The target is an NYN domain-containing protein from Actinomycetota.

Target sequence: MPRRPARRAATPASQPPDASTQRTVLVDAENVRRSIWPNIPGDELVALSEDWAREHEVDVVVVFEREGETADEWLIREAARFSPYWLVTSDRELRELAGRGAERVIGGGSFARELLKRR

Starting nanobody, numbered sequentially along its chain: QVQLQESGGGLVQAGGSLRLSCAASGSTSGIYSMGWYRQAPGKQRELVAVIRGGNTNYADSVKGRFTISRDNAKNTVYLQMDSLRPEDTAVYYCNALNGVVPHGTYWGQGTQVTVSS

Predicted starting complex, target first:
């Protein structure tokens, strides 16, 4: 029985791979920025996350709470659209619900420390 | 501030084709992804297709029939819809995301697609 190279069939002929075939990292902003003292300002979290993502050749989406919808609610509903994705949070419920579909789950404090040591 | 303008919707018979366009204007340099959602009467809005650079994702219900593409020079994303079915009838919404939610999430006004049997 001949071996089938399954990986080659996943790339459409008309759409070559590029940097955006890399992972998307979904960041629970409040969990991360409050995991360390002093808390990371929201704008700084975005800038640090974007710099970190660039260096690691991943994409990043930083998710804040809005009126009427928490970051958790948004992530639980929308995370699958970013597959394959990594999830950054230490929130237990979010790890169980949105993290089930994640390739990796990273703790908020671990991520905050990683961001800040690169400053 | 990003504005999205959809076009290309209309009435088409089953088995037919339509091409939707979404032109982005304003502060577009930071847009990370663009895509299409749809909402049929009495249903929740659902993802149809998304493009992030060269990476594309499709809802299972449209794979093999719909193709999303992007013209970066025109800041425009397209949805080519082939082999249309009555269940594809919906309002189609363009979406853009600059990597920050909710401040960097933008929606168009929607364009109606009606597929007659």
């Amino acid at each position: 029985m001949p071996r089938r190279p399954a990986r080659r069939a996943a790339t459409p002929a008309s759409q070559p791979p590029d940097a955006s075939t890399q992972r998307t990292v979904l960041v629970d902003a409040e969990n991360v920025r409050r995991s360390i003292w002093p808390n990371i300002p929201g704008d700084e979290l975005v800038a640090l996350s974007e710099d970190w993502a660039r260096e690691h050749e991943v994409d990043v989406v930083v998710v804040f709470e809005r009126e009427g919808e928490t970051a958790d609610e948004w992530l639980i509903r929308e995370a699958a659209r970013f597959s394959p994705y990594w999830l950054v949070t230490s929130d237990r419920e979010l790890r169980e619900l949105a993290g089930r579909g994640a390739e990796r789950v990273i703790g908020g404090g671990s991520f905050a420390r990683e961001l800040l040591k690169r400053r | 501030q990003v504005q999205l303008q959809e076009s290309g919707g209309g009435l088409v018979q089953a088995g037919g084709s339509l091409r939707l366009s979404c032109a982005a204007s304003g502060s577009t340099s930071g847009i990370y992804s663009m895509g299409w959602y749809r909402q049929a009467p009495g249903k929740q809005r659902e993802l149809v297709a998304v493009i992030r650079g060269g990476n594309t994702n499709y809802a299972d219900s449209v794979k093999g029939r719909f193709t999303i593409s992007r013209d970066n020079a025109k800041n425009t994303v397209y949805l080519q819809m082939d082999s249309l079915r009555p269940e594809d009838t919906a309002v189609y919404y363009c979406n853009a995301l600059n990597g920050v939610v909710p401040h960097g999430t933008y929606w168009g006004q929607g364009t109606q697609v009606t597929v007659s049997s």

All structures and outcomes described here are computed predictions, and none has been measured experimentally.

## Variant 1: positions 32 and 102

The predicted effect of Tyr32→Asn with Pro102→Ile, judged against the starting baseline, is a large reduction in binding. In the binder's CDR1, Tyr32 hydrogen-bonds to target Thr24 and rests against Asp59, Val61 and Phe82. In CDR3, Pro102 lies against target Phe64 and Arg66. The variant cannot be placed reliably on the target, and this pairing alone does not show which replacement is responsible.

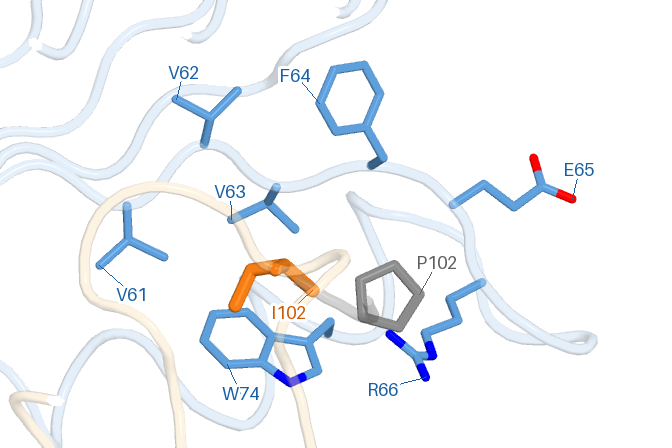
Pro102→Ile near target Phe64 and Arg66, with the old side chain in gray, the new one in orange and target residues in blue. Here and below, any dashes link polar atoms that lie close in one sampled model; the description keeps to bonds found in a majority of the models.

## Variant 2: positions 32 and 52

Tyr32→His and Arg52→Thr, applied together, yield a binder predicted to be tighter. His32 keeps only the tyrosine's contact with target Asp59. In CDR2, Arg52 lies against target Phe82, whereas Thr52 just grazes Thr24, Asp59 and Phe82. Binder Ser33 also gains a hydrogen bond to target Arg81. Smaller side chains may let the loops settle more comfortably, although neither replacement can be credited separately. Both enter the baseline.

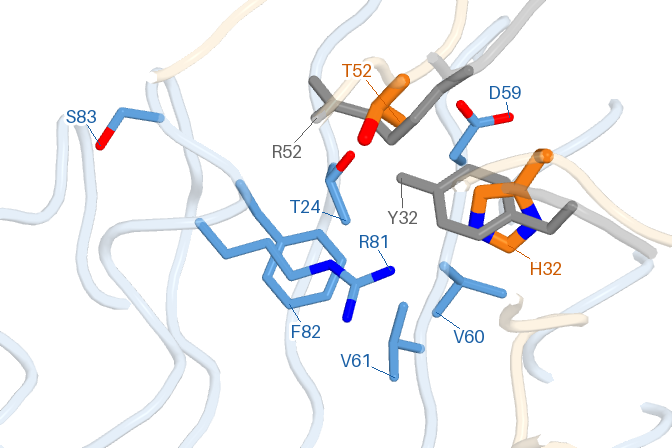
Tyr32→His and Arg52→Thr, with target Thr24, Asp59, Arg81 and Phe82.

## Variant 3: position 57

The Asn57→Glu variant's affinity is estimated to be far lower than the baseline's. Asn57, in CDR2, hydrogen-bonds to the backbone of target Arg81 and Ser83, where a helix gives way to a loop. Glutamate still touches Arg81 but loses these bonds. Its charge might seem suited to an arginine, yet a carboxylate cannot donate hydrogen bonds to backbone carbonyls as an amide can, which may contribute to the loss.

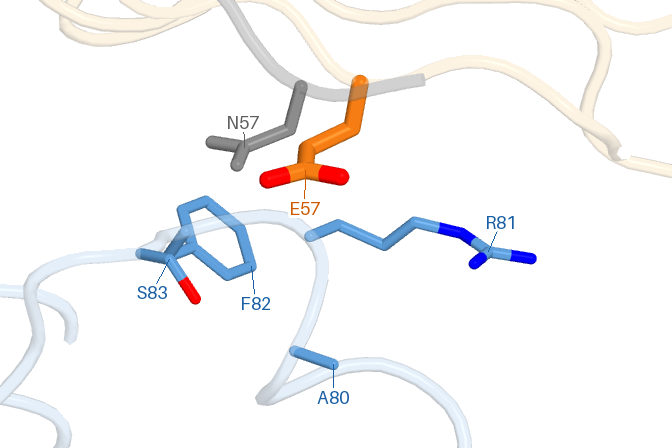
Asn57→Glu beside target Arg81, Phe82 and Ser83.

## Variant 4: position 102

The likely effect of Pro102→Ile alone is that binding gets much weaker. The proline sits against target Phe64 and Arg66, and with isoleucine no dependable complex emerges. Both residues are nonpolar, so the loss may reflect the way proline's ring restrains the CDR3 backbone, or a poor fit of the branched side chain. This replacement could by itself account for the first variant's outcome.

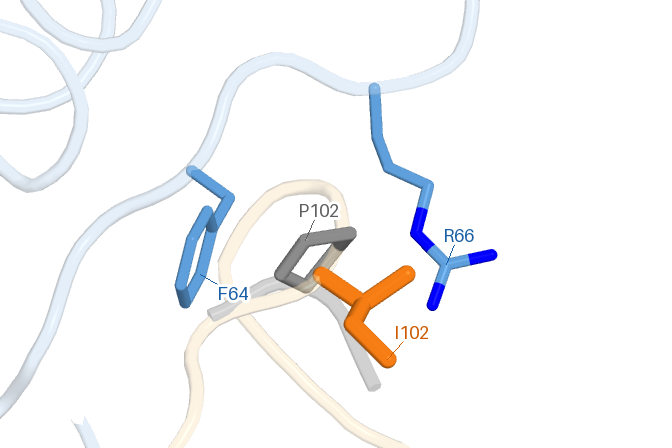
Pro102→Ile with target Phe64 and Arg66.

## Variant 5: positions 55 and 99

The variant carrying Asn55→Ile and Gly99→Val, set against the baseline, is predicted to be a far weaker binder. Asn55, in CDR2, touches target Thr21 and hydrogen-bonds to the backbone of Ser83. Gly99, in CDR3, pairs backbone to backbone with Val62 of a target strand. The variant's position on the target is uncertain. Isoleucine removes a polar group and valine adds bulk beside the strand, so either could be at fault.

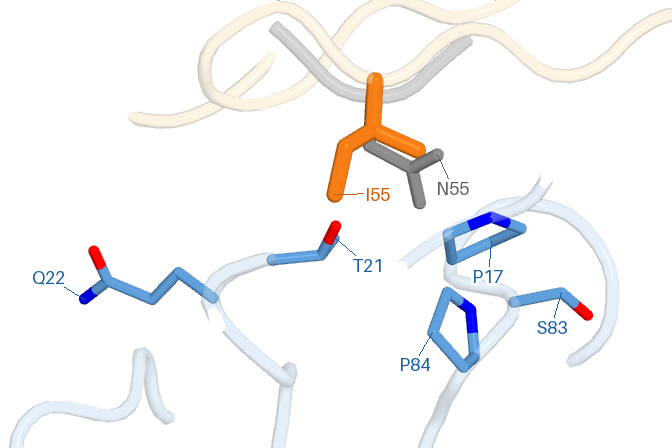
Asn55→Ile near target Thr21, Gln22 and Ser83, with the variant laid onto the earlier design's pose.

## Variant 6: positions 33 and 57

Relative to the baseline, Ser33→Ala with Asn57→Gly makes the nanobody a much poorer binder in the prediction. Ser33 hydrogen-bonds to target Arg81, and Asn57 to the backbone of Arg81 and Ser83. The replacements remove both the hydroxyl and the amide, and no convincing binding arrangement remains. Polar recognition around Arg81 appears to matter, though the loss cannot be divided between the two positions.

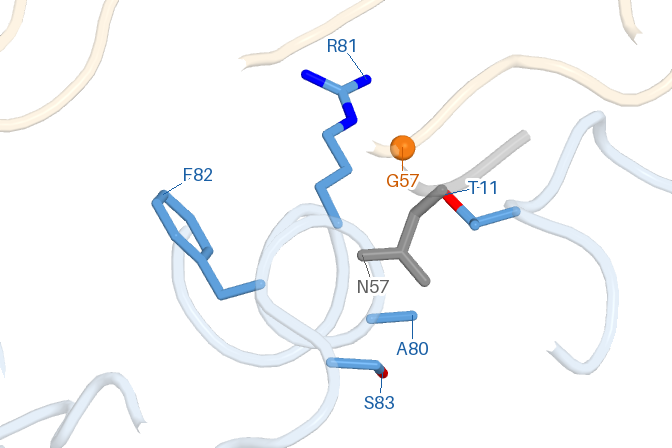
Asn57→Gly beside target Arg81, Phe82 and Ser83.

## Variant 7: position 95

The computed effect of Asn95→Ser on binding is a large reduction. Asn95, at the base of CDR3, hydrogen-bonds to target Arg81. Serine makes no lasting contact, and the bond from binder Ser33 to the same arginine also disappears. Serine is probably too short to reach, and the second loss suggests that Asn95 helps hold Arg81 where other binder residues can meet it.

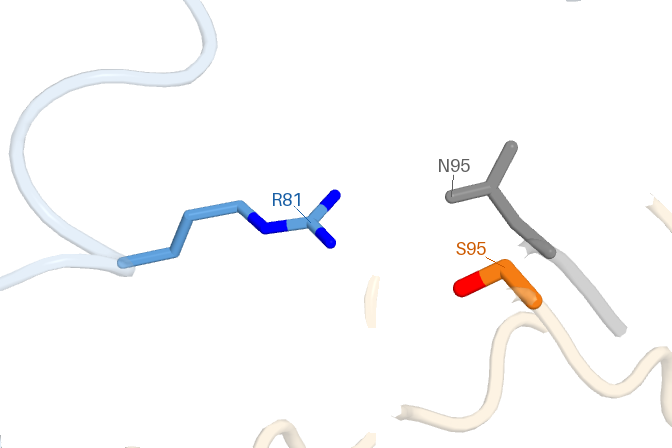
Asn95→Ser with target Arg81.

## Variant 8: position 57

Asn57→Gln, applied to the baseline, yields a binder expected to be far looser. Glutamine keeps the hydrogen bond to the backbone of target Ser83 but loses both the bond to Arg81 and the packing against it. Since the amide is preserved, chemistry alone is evidently insufficient. Glutamine and glutamate are each a methylene longer than asparagine, which suggests that this site also demands the shorter reach.

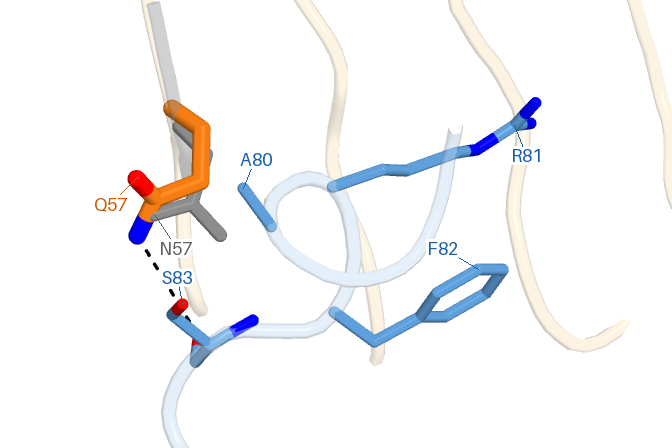
Asn57→Gln beside target Arg81 and Ser83.

## Variant 9: positions 97 and 101

With Leu97→Tyr and Val101→Trp, affinity is estimated to be far below the baseline's. In CDR3, Tyr97 trades the leucine's contact with target Val61 for Trp74 and Arg81. Trp101 keeps the valine's backbone bonds to target Val62 and Phe64 and its packing on Val63 and Trp74, while adding side-chain contact with Phe64, Arg66 and Glu69. Binder His32, however, loses target Asp59. The larger rings may shift the binder out of position, though neither can be blamed individually. Touching more of the target need not improve a design.

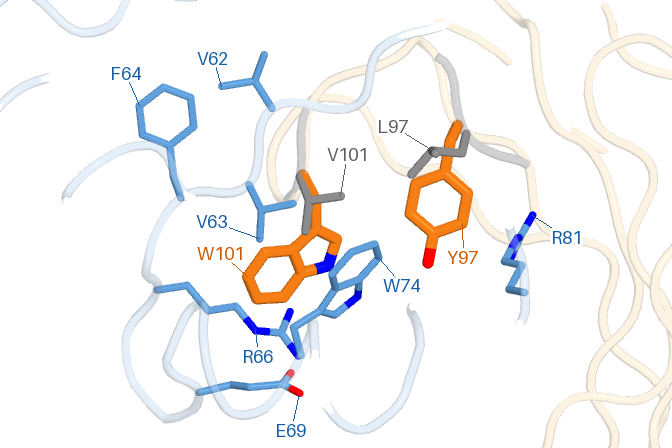
Leu97→Tyr and Val101→Trp among target Val63, Phe64, Arg66, Glu69, Trp74 and Arg81.

## Variant 10: position 32

The likely effect of His32→Asn is that binding gets stronger. Where histidine rests against target Asp59, asparagine hydrogen-bonds to the backbone of Val60. Binder Thr52 now packs against target Phe82, and binder Asn57 against Ser83. A compact amide seems to suit the strand's backbone and to let CDR2 sit closer. Asn32 joins Thr52 in the baseline. It was also present in the first variant, where Pro102→Ile may have masked any benefit.

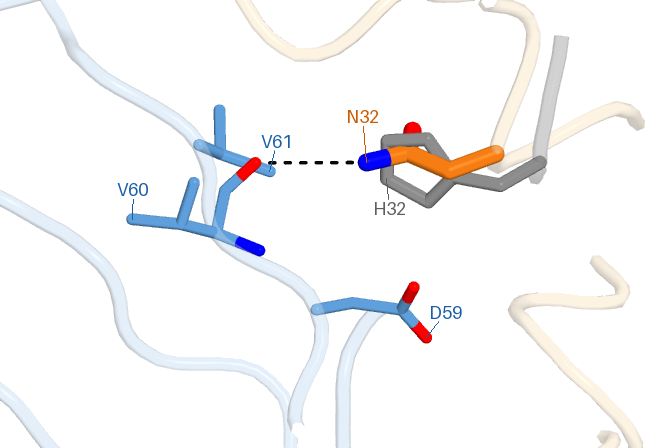
His32→Asn beside target Asp59, Val60 and Val61.

## Variant 11: position 54

The Gly54→His variant, set against the baseline, is modelled as a roughly equivalent binder. Gly54, in CDR2, has no persistent target contact, and histidine only brushes target Ala19. The position seems to lie at the rim of the interface, where a ring fits but contributes little. The baseline keeps glycine.

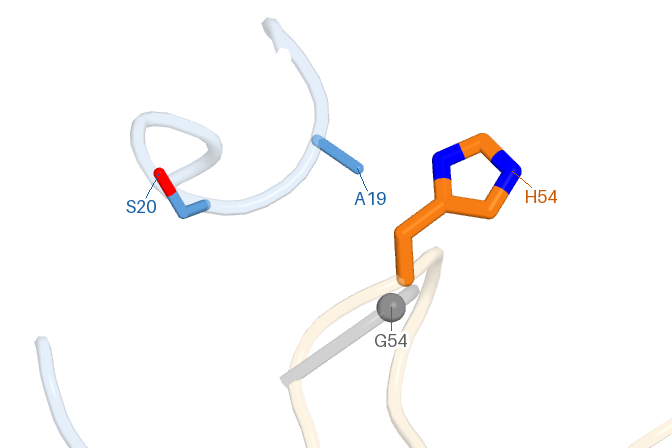
Gly54→His near target Ala19 and Ser20.

## Variant 12: positions 28 and 102

Relative to the baseline, Thr28→Ile with Pro102→Ile is predicted to make a far poorer binder. Thr28, in CDR1, makes no regular contact with the target, while Pro102 lies against target Phe64 and Arg66. As with the earlier Ile102 variants, no trustworthy complex is found. Losing the proline is a sufficient explanation, so little can be concluded about position 28.

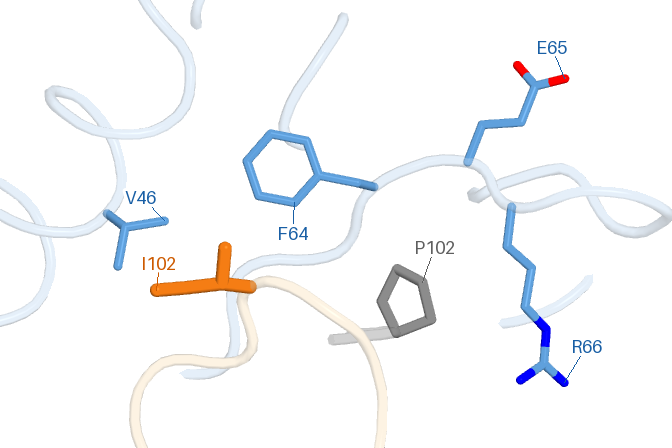
Pro102→Ile near target Phe64 and Arg66, with the variant laid onto the earlier design's pose.

## Variant 13: position 100

The predicted effect of Val100→His is a large reduction in binding. Val100, in CDR3, nestles against target Val46 and Phe64, and the histidine variant has no well-defined placement. A larger, polar ring probably fits this hydrophobic patch poorly. The branched valine may also favor the extended backbone that its neighbors use to pair with the target strand.

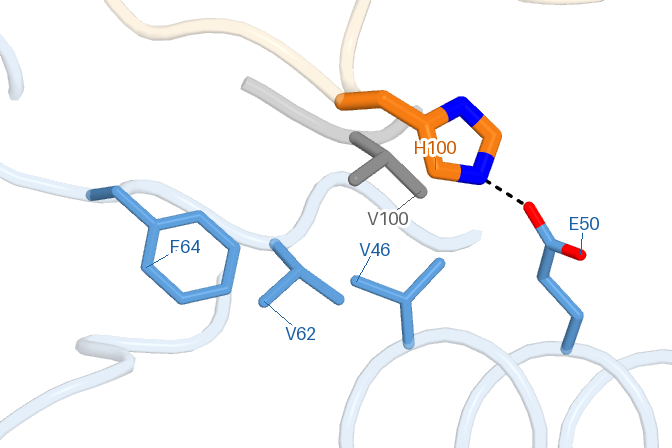
Val100→His with target Val46, Glu50, Val62 and Phe64.

## Variant 14: position 53

Gly53→Phe, applied to the baseline, yields a much looser binder by prediction. Both residues only skim target Asp59, so the ring gains nothing, while binder Thr52 loses its packing against target Phe82. These small contact changes do not fully explain so large a loss. The CDR2 turn may depend on a backbone shape that glycine adopts more easily.

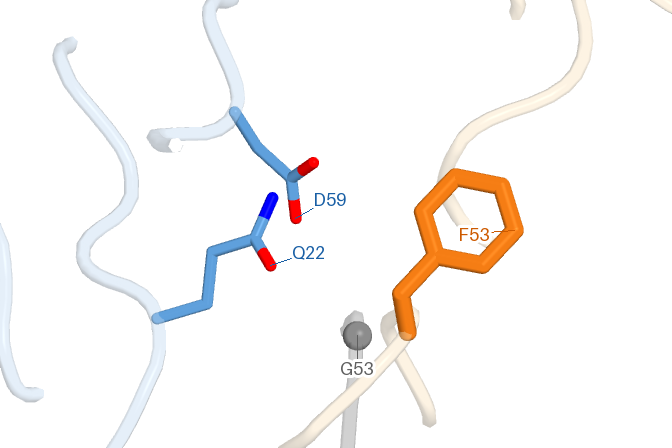
Gly53→Phe near target Gln22 and Asp59.

## Variant 15: position 99

The Gly99→Val variant's affinity is estimated to be far lower than the baseline's. Glycine hydrogen-bonds through its backbone to target Val62, and with valine the complex cannot be modelled with confidence. Valine has the same backbone groups, so its side chain probably obstructs the close approach or alters the loop's shape. This replacement could explain the fifth variant without any contribution from Asn55→Ile.

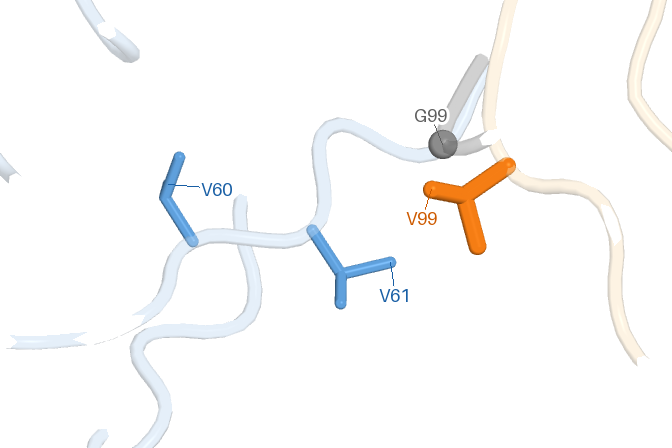
Gly99→Val beside target Val60 and Val61.

## Variant 16: position 97

The likely effect of Leu97→Ser is that binding gets much weaker. Leucine fits against target Val61 and Phe82, bridging a strand and a helix, whereas serine keeps no stable contact. New packing between binder Tyr37 and target Arg81 does not compensate. Serine presumably leaves a nonpolar gap. Tyrosine also lost Val61 in the ninth variant, consistent with a preference for a medium-sized aliphatic residue.

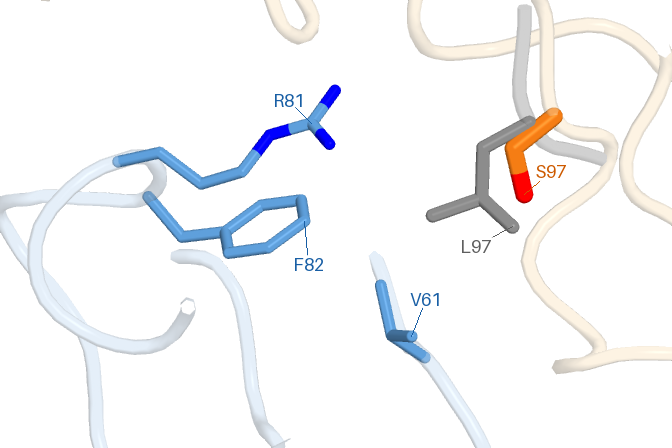
Leu97→Ser with target Val61, Arg81 and Phe82.

## Variant 17: position 32

The Asn32→Trp variant, set against the baseline, is computed to be a far weaker binder. Tryptophan gives up the hydrogen bond to the backbone of target Val60 and spreads over Thr24, Asp59, Val61 and Phe82, much as the original tyrosine did. Binder Thr52 and Asn57 lose their packing against target Phe82 and Ser83, respectively. A large ring here may hold CDR2 away, which agrees with the gain from histidine to asparagine.

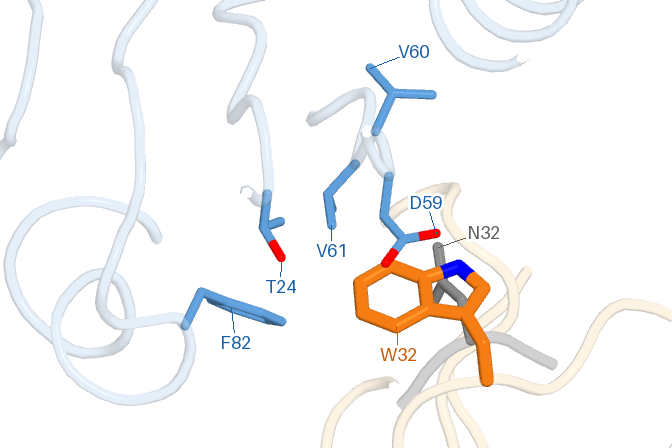
Asn32→Trp among target Thr24, Asp59, Val60, Val61 and Phe82.

## Variant 18: positions 55 and 57

Relative to the baseline, Asn55→Asp with Asn57→Gly is expected to make a much poorer binder. In this baseline, Asn55 hydrogen-bonds to the backbone of target Gln22, while Asn57 bonds to and rests against Arg81 and Ser83. The variant lacks both amides and finds no reliable placement. The result agrees with the other losses at position 57, but neither replacement is tested alone.

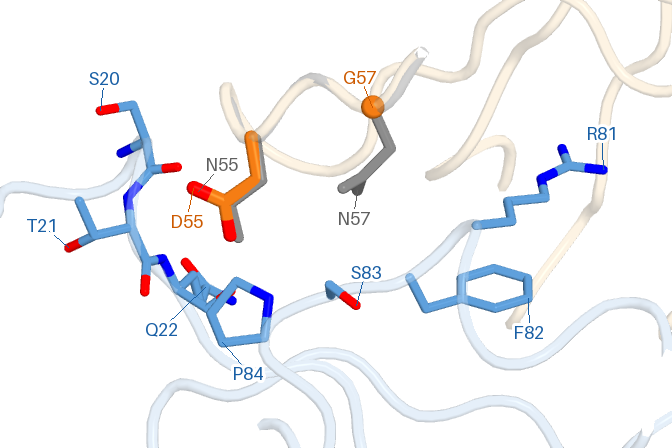
Asn55→Asp and Asn57→Gly near target Gln22, Arg81 and Ser83, with the variant laid onto the earlier design's pose.

## Variant 19: position 99

The modelled effect of Gly99→Glu on binding is a large reduction. The baseline's glycine pairs with the backbone of target Val62, and the glutamate variant cannot be positioned with any certainty. Since nonpolar valine and charged glutamate fare alike, the simplest inference is that this position has little room for a side chain.

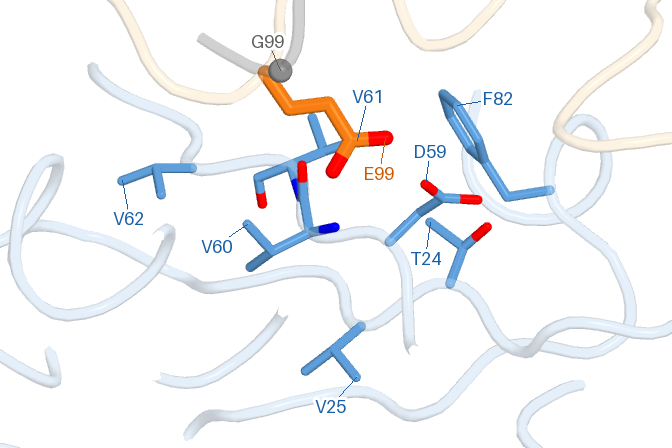
Gly99→Glu near target Val60, Val61 and Val62, with the variant laid onto the earlier design's pose.

## The final design and what the target favors

The best design overall is the tenth variant, which differs from the start by Tyr32→Asn and Arg52→Thr. It is predicted to bind far better than the starting nanobody, although confidence in its interface is only moderate.

Final sequence: QVQLQESGGGLVQAGGSLRLSCAASGSTSGINSMGWYRQAPGKQRELVAVITGGNTNYADSVKGRFTISRDNAKNTVYLQMDSLRPEDTAVYYCNALNGVVPHGTYWGQGTQVTVSS

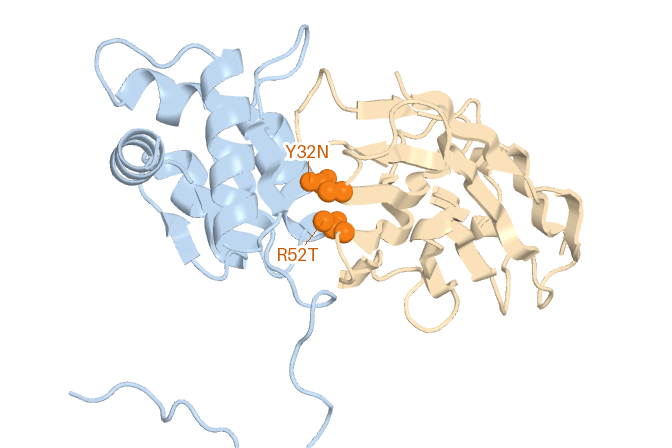
The final complex, with the target in pale blue, the binder in pale orange and the side chains that differ from the start as orange spheres.

The predictions favor a CDR3 that runs along the target's strand, with binder Gly99 and Val101 bonding to the backbone of target Val62 and Phe64. Modest nonpolar side chains complete this fit: binder Leu97 against target Val61 and Phe82, Val100 against Val46 and Phe64, Val101 against Val63 and Trp74, and Pro102 against Phe64 and Arg66.

They also favor precisely placed polar groups around target Arg81. Binder Ser33, Tyr37 and Asn95 hydrogen-bond to it, with Tyr37 also reaching target Glu78, while binder Leu47 and Val50 pack against the arginine. Binder Asn57 supplies a short amide for the target backbone at Arg81 and Ser83, as Asn32 does at Val60 and Asn55 at Gln22. Binder Thr52 accompanies the gains and rests on target Phe82, although its own contribution is never isolated.

In the binder, the predictions argue against large rings at 32 and 53, longer side chains at 57, serine at 95 or 97, histidine at 100, and giving up Gly99 or Pro102. Position 54 tolerates histidine without benefit. Overall, they favor compact residues that allow close backbone hydrogen bonding over bulky ones that merely cover more of the target.